Biochemist: What surface of the target, bacterial peptide deformylase, does the binder cover?

The target sequence is MAVLPIRLYGDPVLRAKAKKVEKFDEELREFIASMIETMHAAEGIGLAAPQVGVSRALCVIDVGLIEEGQLPKAFINPVIHASSQETDVREEGCLSIPGITEDVRRPQGIRLSYQDEFGVEHELECQGLLARVLQHEIDHLHGVFFTDKLSSIKRKMLSKKLRNIARDAQKEKA

The starting binder is MFEKLSEKELGEIIIKLMKEKGVDLKSAEILEKQQYSRKAMNLIIRDENGRKWFAQLRYEGDELELVYYRRFR

Structural biologist: The binder lays a four-stranded sheet over the target's helical face from Glu26 to His40, the stretch from Asp62 to Pro72, and Glu117. This surface mixes acidic and hydrophobic side chains. All structures and binding effects here are computed, not measured.

Biochemist: The first candidate is Ser37→Glu. That binder serine lies against the target's Glu26 and Glu30.

Structural biologist: It scores far below the start, with no reliable binding arrangement predicted. A longer, acidic side chain probably fits badly beside those glutamates.

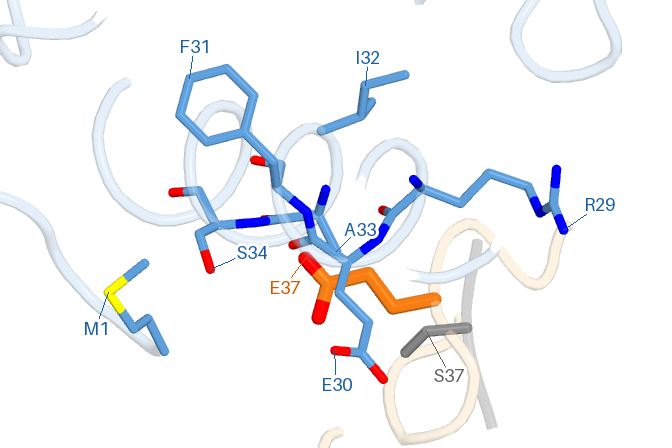
Ser37→Glu laid onto the earlier design's pose near target Arg29, Glu30 and Ala33, with the old side chain gray, the new one orange and target residues blue. These views use one predicted model apiece and draw its polar contacts as dashes; the discussion ignores those that don't recur across predictions.

Biochemist: What about Tyr68→Leu, where the ring rests on the target's His40?

Structural biologist: The predicted effect is strongly negative, and the binder's placement becomes uncertain. Leucine may be unable to replace a flat ring against histidine.

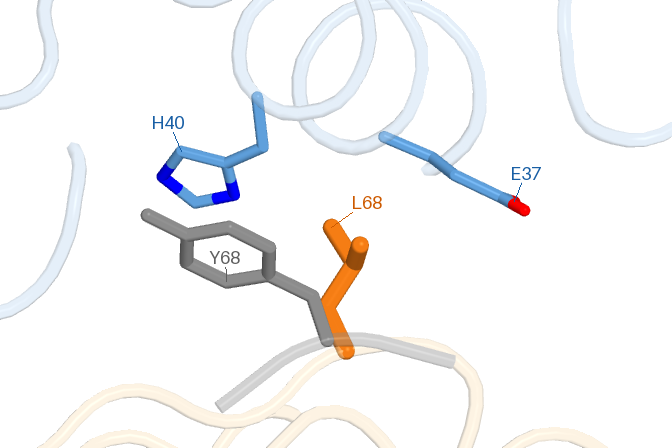
Tyr68→Leu with target Glu37 and His40.

Biochemist: Binder Asn42 only grazes the target's Ile36, Leu71 and Pro72. How does Asn42→Val fare?

Structural biologist: It ranks higher and becomes the working design. Valine settles against target Leu71, and binder Gln56 gains a hydrogen bond to the backbone of target Ala33. A compact, strand-favoring hydrocarbon likely suits this greasy spot.

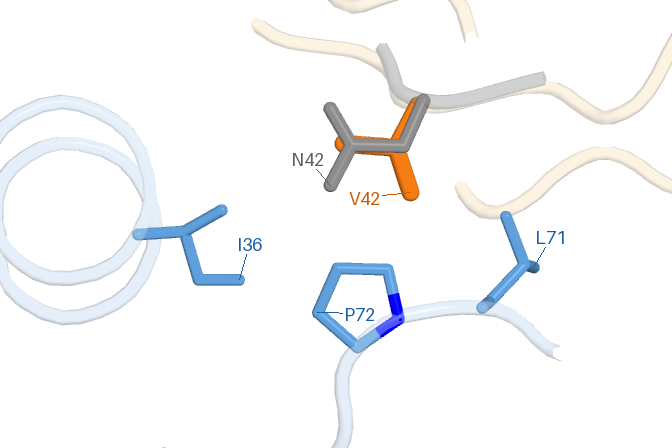
Asn42→Val with target Ile36, Leu71 and Pro72.

Biochemist: Next come Gln34→Lys and Gln56→Phe together. Gln34 hydrogen-bonds to target Glu117, while Gln56 bonds to target Ala33 and His40 and touches Glu37.

Structural biologist: The pair scores above the working design, and both are kept. Lys34 forms a salt bridge with Glu117, and Phe56 covers target Ala33, Ile36 and Glu37. Binder Tyr36 trades several contacts for a hydrogen bond to the backbone of target Pro72. Charge pairing or hydrophobic burial could explain the gain, so neither substitution gets sole credit.

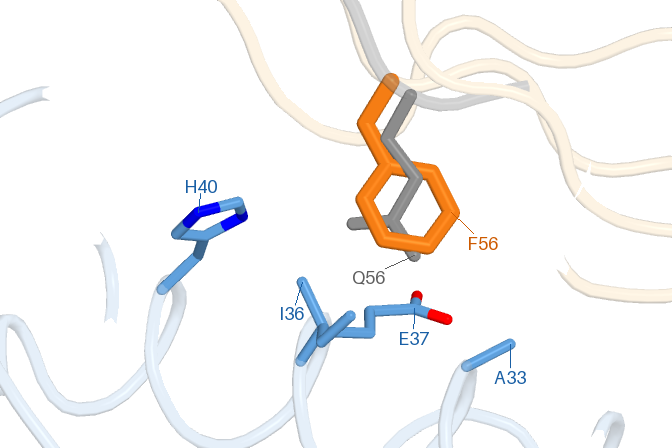
Gln56→Phe with target Ala33, Ile36, Glu37 and His40.

Biochemist: Besides that bond, Tyr36 touches the target's Ile32 and Ile36. What does Tyr36→Trp do?

Structural biologist: The predicted effect is positive, and Trp36 joins the working design. It gives up the hydrogen bond but keeps both isoleucines and reaches target Ala74 and Glu117. The broader ring probably fills this site better.

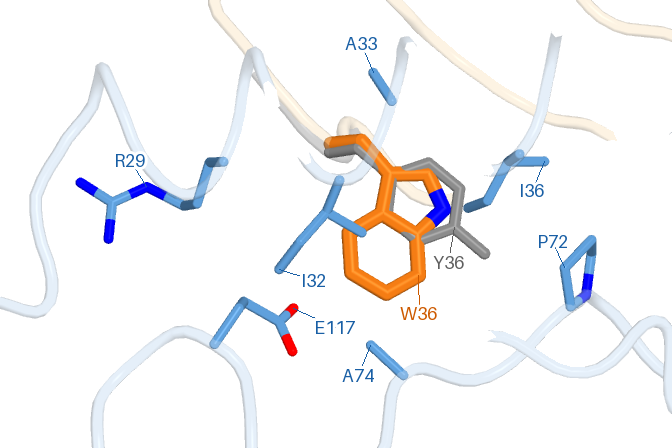
Tyr36→Trp with target Ile32, Ile36, Pro72, Ala74 and Glu117.

Biochemist: And Phe56→Leu, replacing the ring over target Ala33, Ile36 and Glu37?

Structural biologist: That ranks far lower. Leucine loses Glu37, the binder shifts, and the salt bridge from Lys34 to target Glu117 breaks. Hydrophobicity alone seems insufficient, as the ring's breadth may hold the sheet in position.

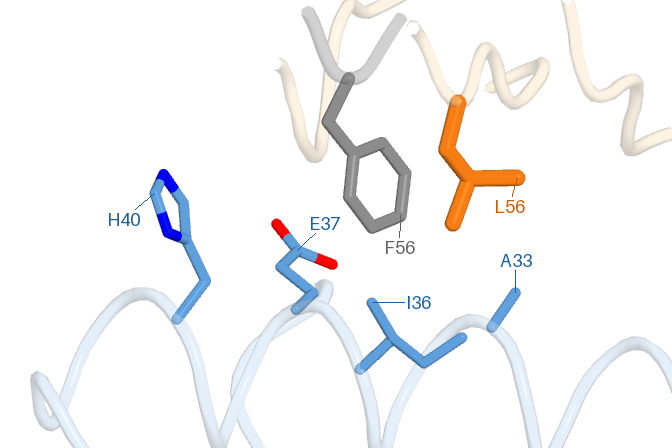
Phe56→Leu with target Ala33, Ile36, Glu37 and His40.

Biochemist: Binder Arg38 leans on target Glu26 and makes a backbone hydrogen bond to it. What happens with Arg38→Glu?

Structural biologist: It scores far below the working design. The bond survives, but negative charges now sit close together and likely repel. Binder Glu32 also loses touch with target Leu71.

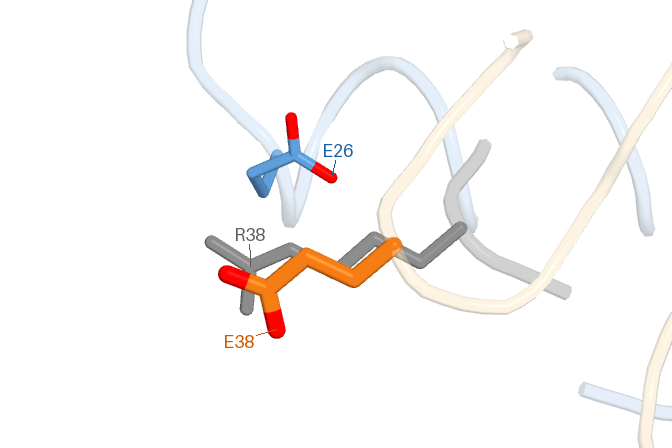
Arg38→Glu with target Glu26.

Biochemist: Take Ala40→Asp with Arg73→Gln. The alanine brushes target Ala33, and the arginine has a salt bridge with target Glu68.

Structural biologist: The candidate ranks about level, so neither is adopted. Asp40 meets Ala33, and Gln73 stays against Glu68 without the salt bridge. That terminal charge pair may matter little, unless the substitutions offset each other.

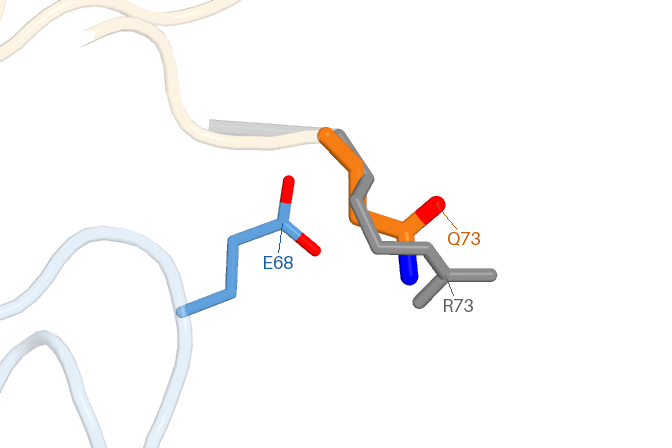
Arg73→Gln with target Glu68.

Biochemist: How about Tyr68→Gln with Arg70→Leu? The tyrosine contacts target His40, while the arginine pairs with target Asp62 and lies along Leu65.

Structural biologist: Here the predicted effect is strongly negative. Gln68 hydrogen-bonds to His40 and the backbone of target Glu37, but Leu70 makes no lasting contact, and binder Val67 leaves Glu37. The new bonds apparently cannot offset losing the ring, the salt bridge or both.

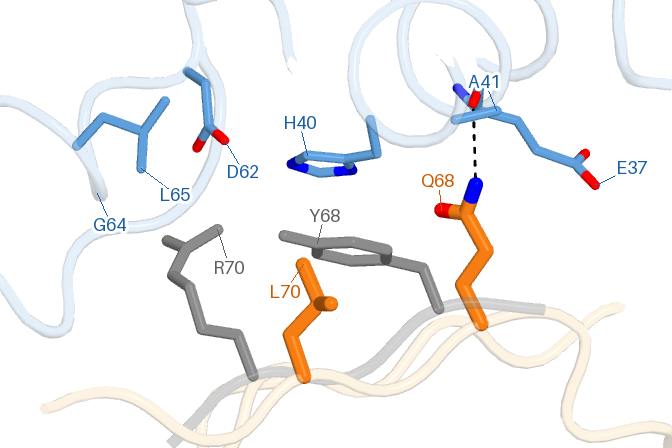
Tyr68→Gln and Arg70→Leu with target Glu37, His40, Asp62 and Leu65.

Biochemist: Binder Lys39 has no persistent partner on the target. Does Lys39→Arg change anything?

Structural biologist: The ranking is essentially unchanged, and lysine stays. Arginine does form a salt bridge with target Glu30, but on a loop, competition from water may cancel the benefit.

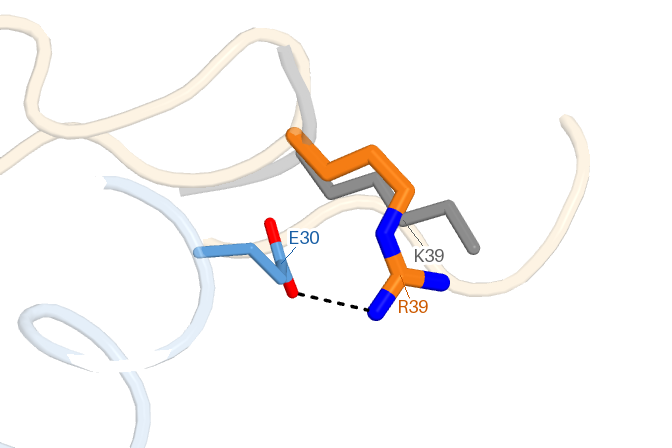
Lys39→Arg with target Glu30.

Biochemist: What of Arg38→Tyr, at the contact with target Glu26, combined with Val42→Trp, at target Leu71?

Structural biologist: Together they rank far lower. Tyr38 keeps the Glu26 contacts, while Trp42 lies against target Ile36 and Pro72 instead of Leu71. The binder shifts, and its Trp36 leaves target Ile36 and Ala74 for Arg29. Crowding by Trp42 is plausible, though losing arginine's charge could contribute too.

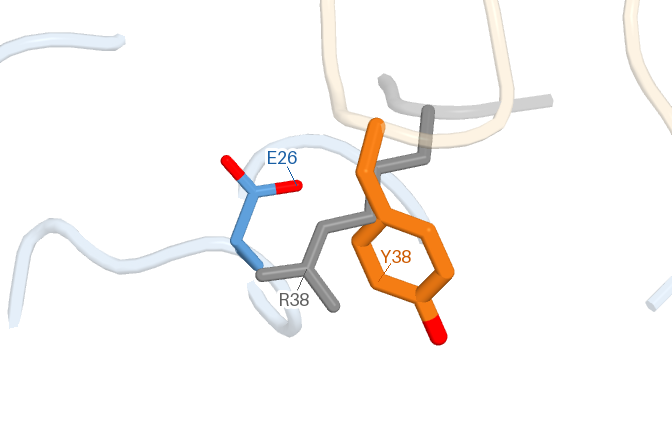
Arg38→Tyr with target Glu26.

Biochemist: Consider Trp36→Tyr with Ile44→Thr. The tryptophan spans target Ile32, Ile36, Ala74 and Glu117, and binder Ile44 touches target Gly69 and Leu71.

Structural biologist: This scores below the working design. Tyr36 regains its bond to Pro72 but misses Ala74, and Thr44 hydrogen-bonds to the Gly69 backbone but loses Leu71. Both swap hydrophobic contact for a polar one. Tyrosine already ranks lower than tryptophan here, so threonine's share is unclear.

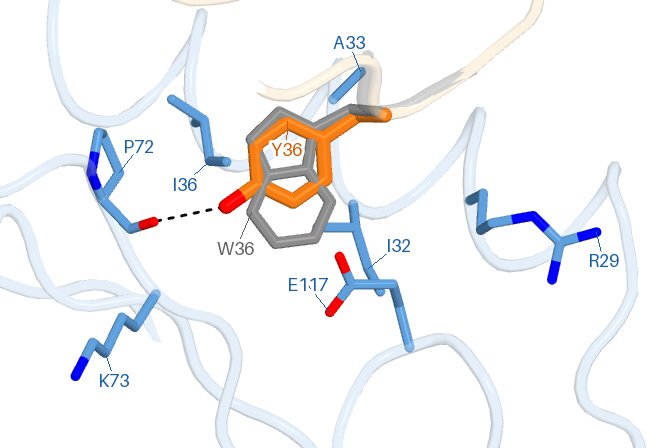
Trp36→Tyr with target Ile32, Ile36, Pro72 and Glu117.

Biochemist: And Ser37→Lys with Ile44→Leu? The serine now touches target Glu30, and the isoleucine still meets target Gly69 and Leu71.

Structural biologist: The predicted effect is strongly negative, with no dependable placement on the target. Long side chains of either charge at binder position 37 now accompany this result, which suggests limited room, although Leu44 could also be responsible.

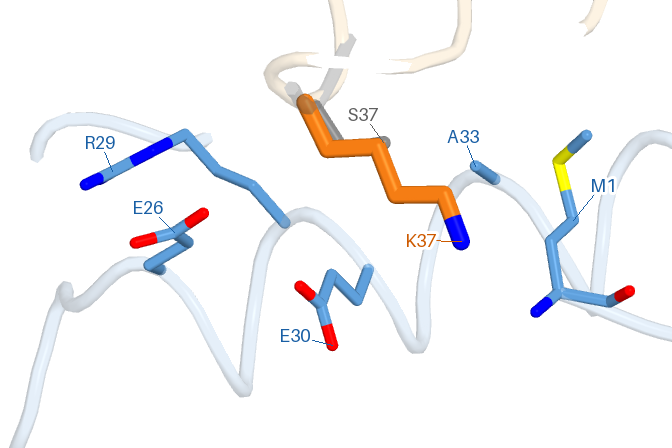
Ser37→Lys with target Glu26, Arg29, Glu30 and Ala33.

Biochemist: Binder Glu32 rests against target Leu71. How does Glu32→Leu compare?

Structural biologist: It scores about the same and is not kept. Leucine touches the same Leu71, so extra hydrophobicity seems to add little.

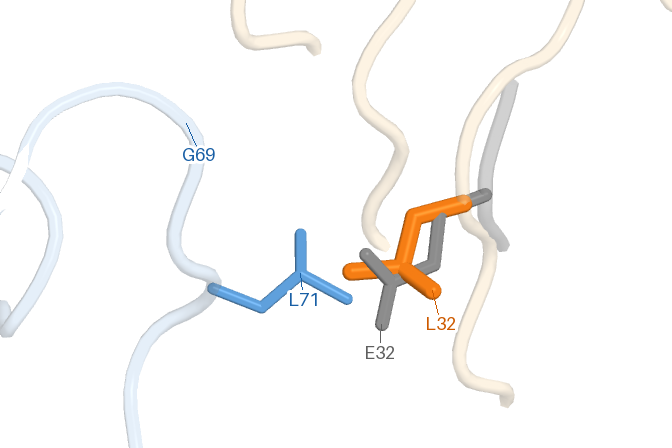
Glu32→Leu with target Gly69 and Leu71.

Biochemist: And Glu32→His, at that same contact?

Structural biologist: Again the predicted effect is neutral, and glutamate stays. Histidine also meets target Leu71, suggesting a position tolerant of varied chemistry.

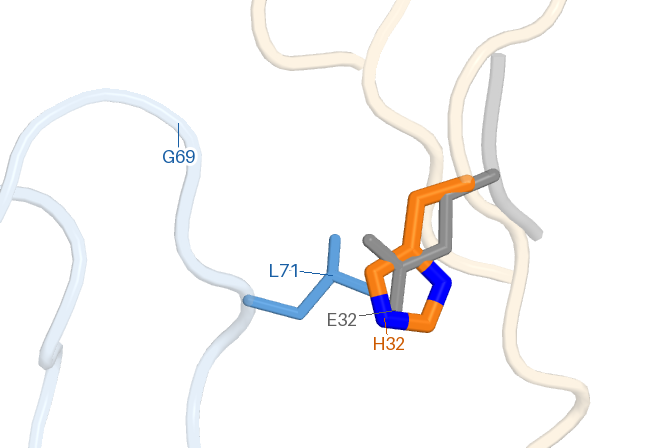
Glu32→His with target Gly69 and Leu71.

Biochemist: What about Ala40→Gly with Phe72→Trp? The alanine skims target Ala33, and the phenylalanine sits against target Gly64, Glu68 and Gly69.

Structural biologist: The pair ranks far lower. Gly40 has no stable contact, while Trp72 keeps those neighbors and adds a hydrogen bond to the Gly64 backbone. The contacts don't explain the drop. Glycine might loosen the strand, or tryptophan might strain the fit.

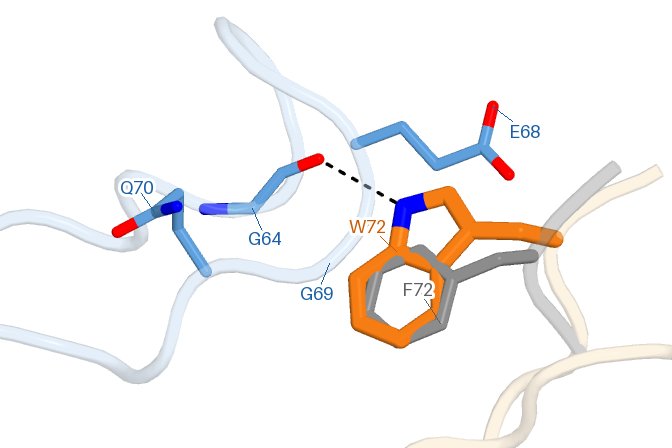
Phe72→Trp with target Gly64, Glu68 and Gly69.

Biochemist: What does Arg70→Asn do to the site where arginine engages target Asp62 and Leu65?

Structural biologist: It scores far below the working design. Asparagine holds neither residue, and binder Phe56 loses target Ala33. Like leucine, it probably lacks the reach and charge this position needs.

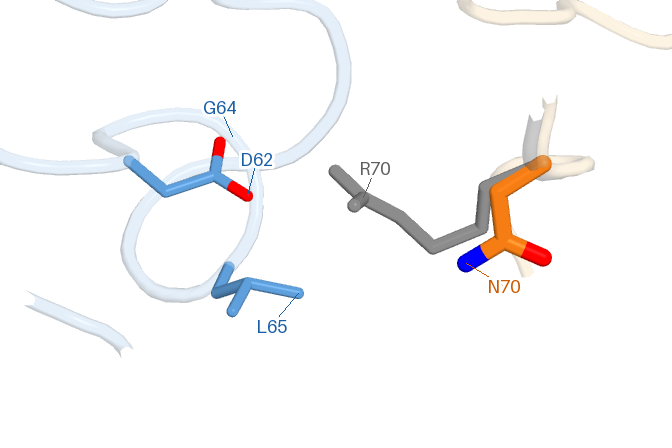
Arg70→Asn with target Asp62, Gly64 and Leu65.

Biochemist: Which design comes out best overall?

Structural biologist: The one carrying Gln34→Lys, Tyr36→Trp, Asn42→Val and Gln56→Phe. It ranks far higher than the start, with a confidently predicted interface.

Its sequence is MFEKLSEKELGEIIIKLMKEKGVDLKSAEILEKKQWSRKAMVLIIRDENGRKWFAFLRYEGDELELVYYRRFR

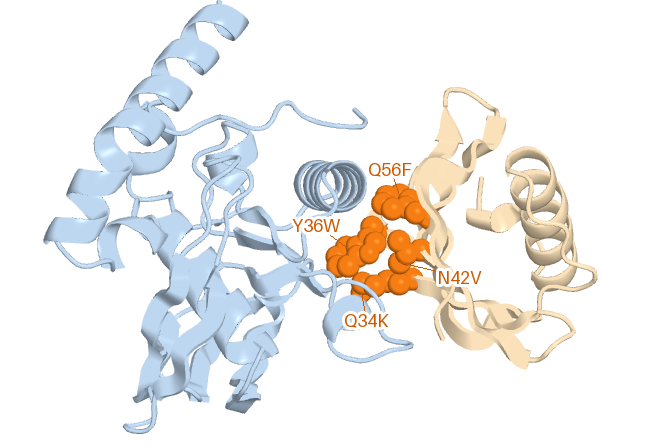
The final complex, with the target pale blue, the binder pale orange and side chains that differ from the start as orange spheres.

Biochemist: So what does this target want from a binder?

Structural biologist: The predictions favor aromatic rings along the target's helix: binder Trp36 against Ile32 and Ile36, Phe56 over Ala33 to Glu37, and Tyr68 at His40. Compact Val42 suits target Leu71, alongside binder Ile44 and the untested Phe54. Around this core, they favor positive side chains near the target's acids, most clearly binder Arg70 at Asp62 and Arg38 at Glu26. Binder Lys34 at Glu117 and Arg58 at Glu37 fit that pattern, though neither is tested alone. Binder positions 32 and 39, and perhaps 73, allow some variation.

The predictions argue against long side chains at binder position 37, an acid at 38, leucine at 56 or 68, and shorter, neutral replacements at 70. Tryptophan at 42 or 72 is suspect, but only from paired substitutions. An added hydrogen bond or salt bridge does not by itself bring stronger predicted binding, so the hydrophobic fit and the main charge pairs come first.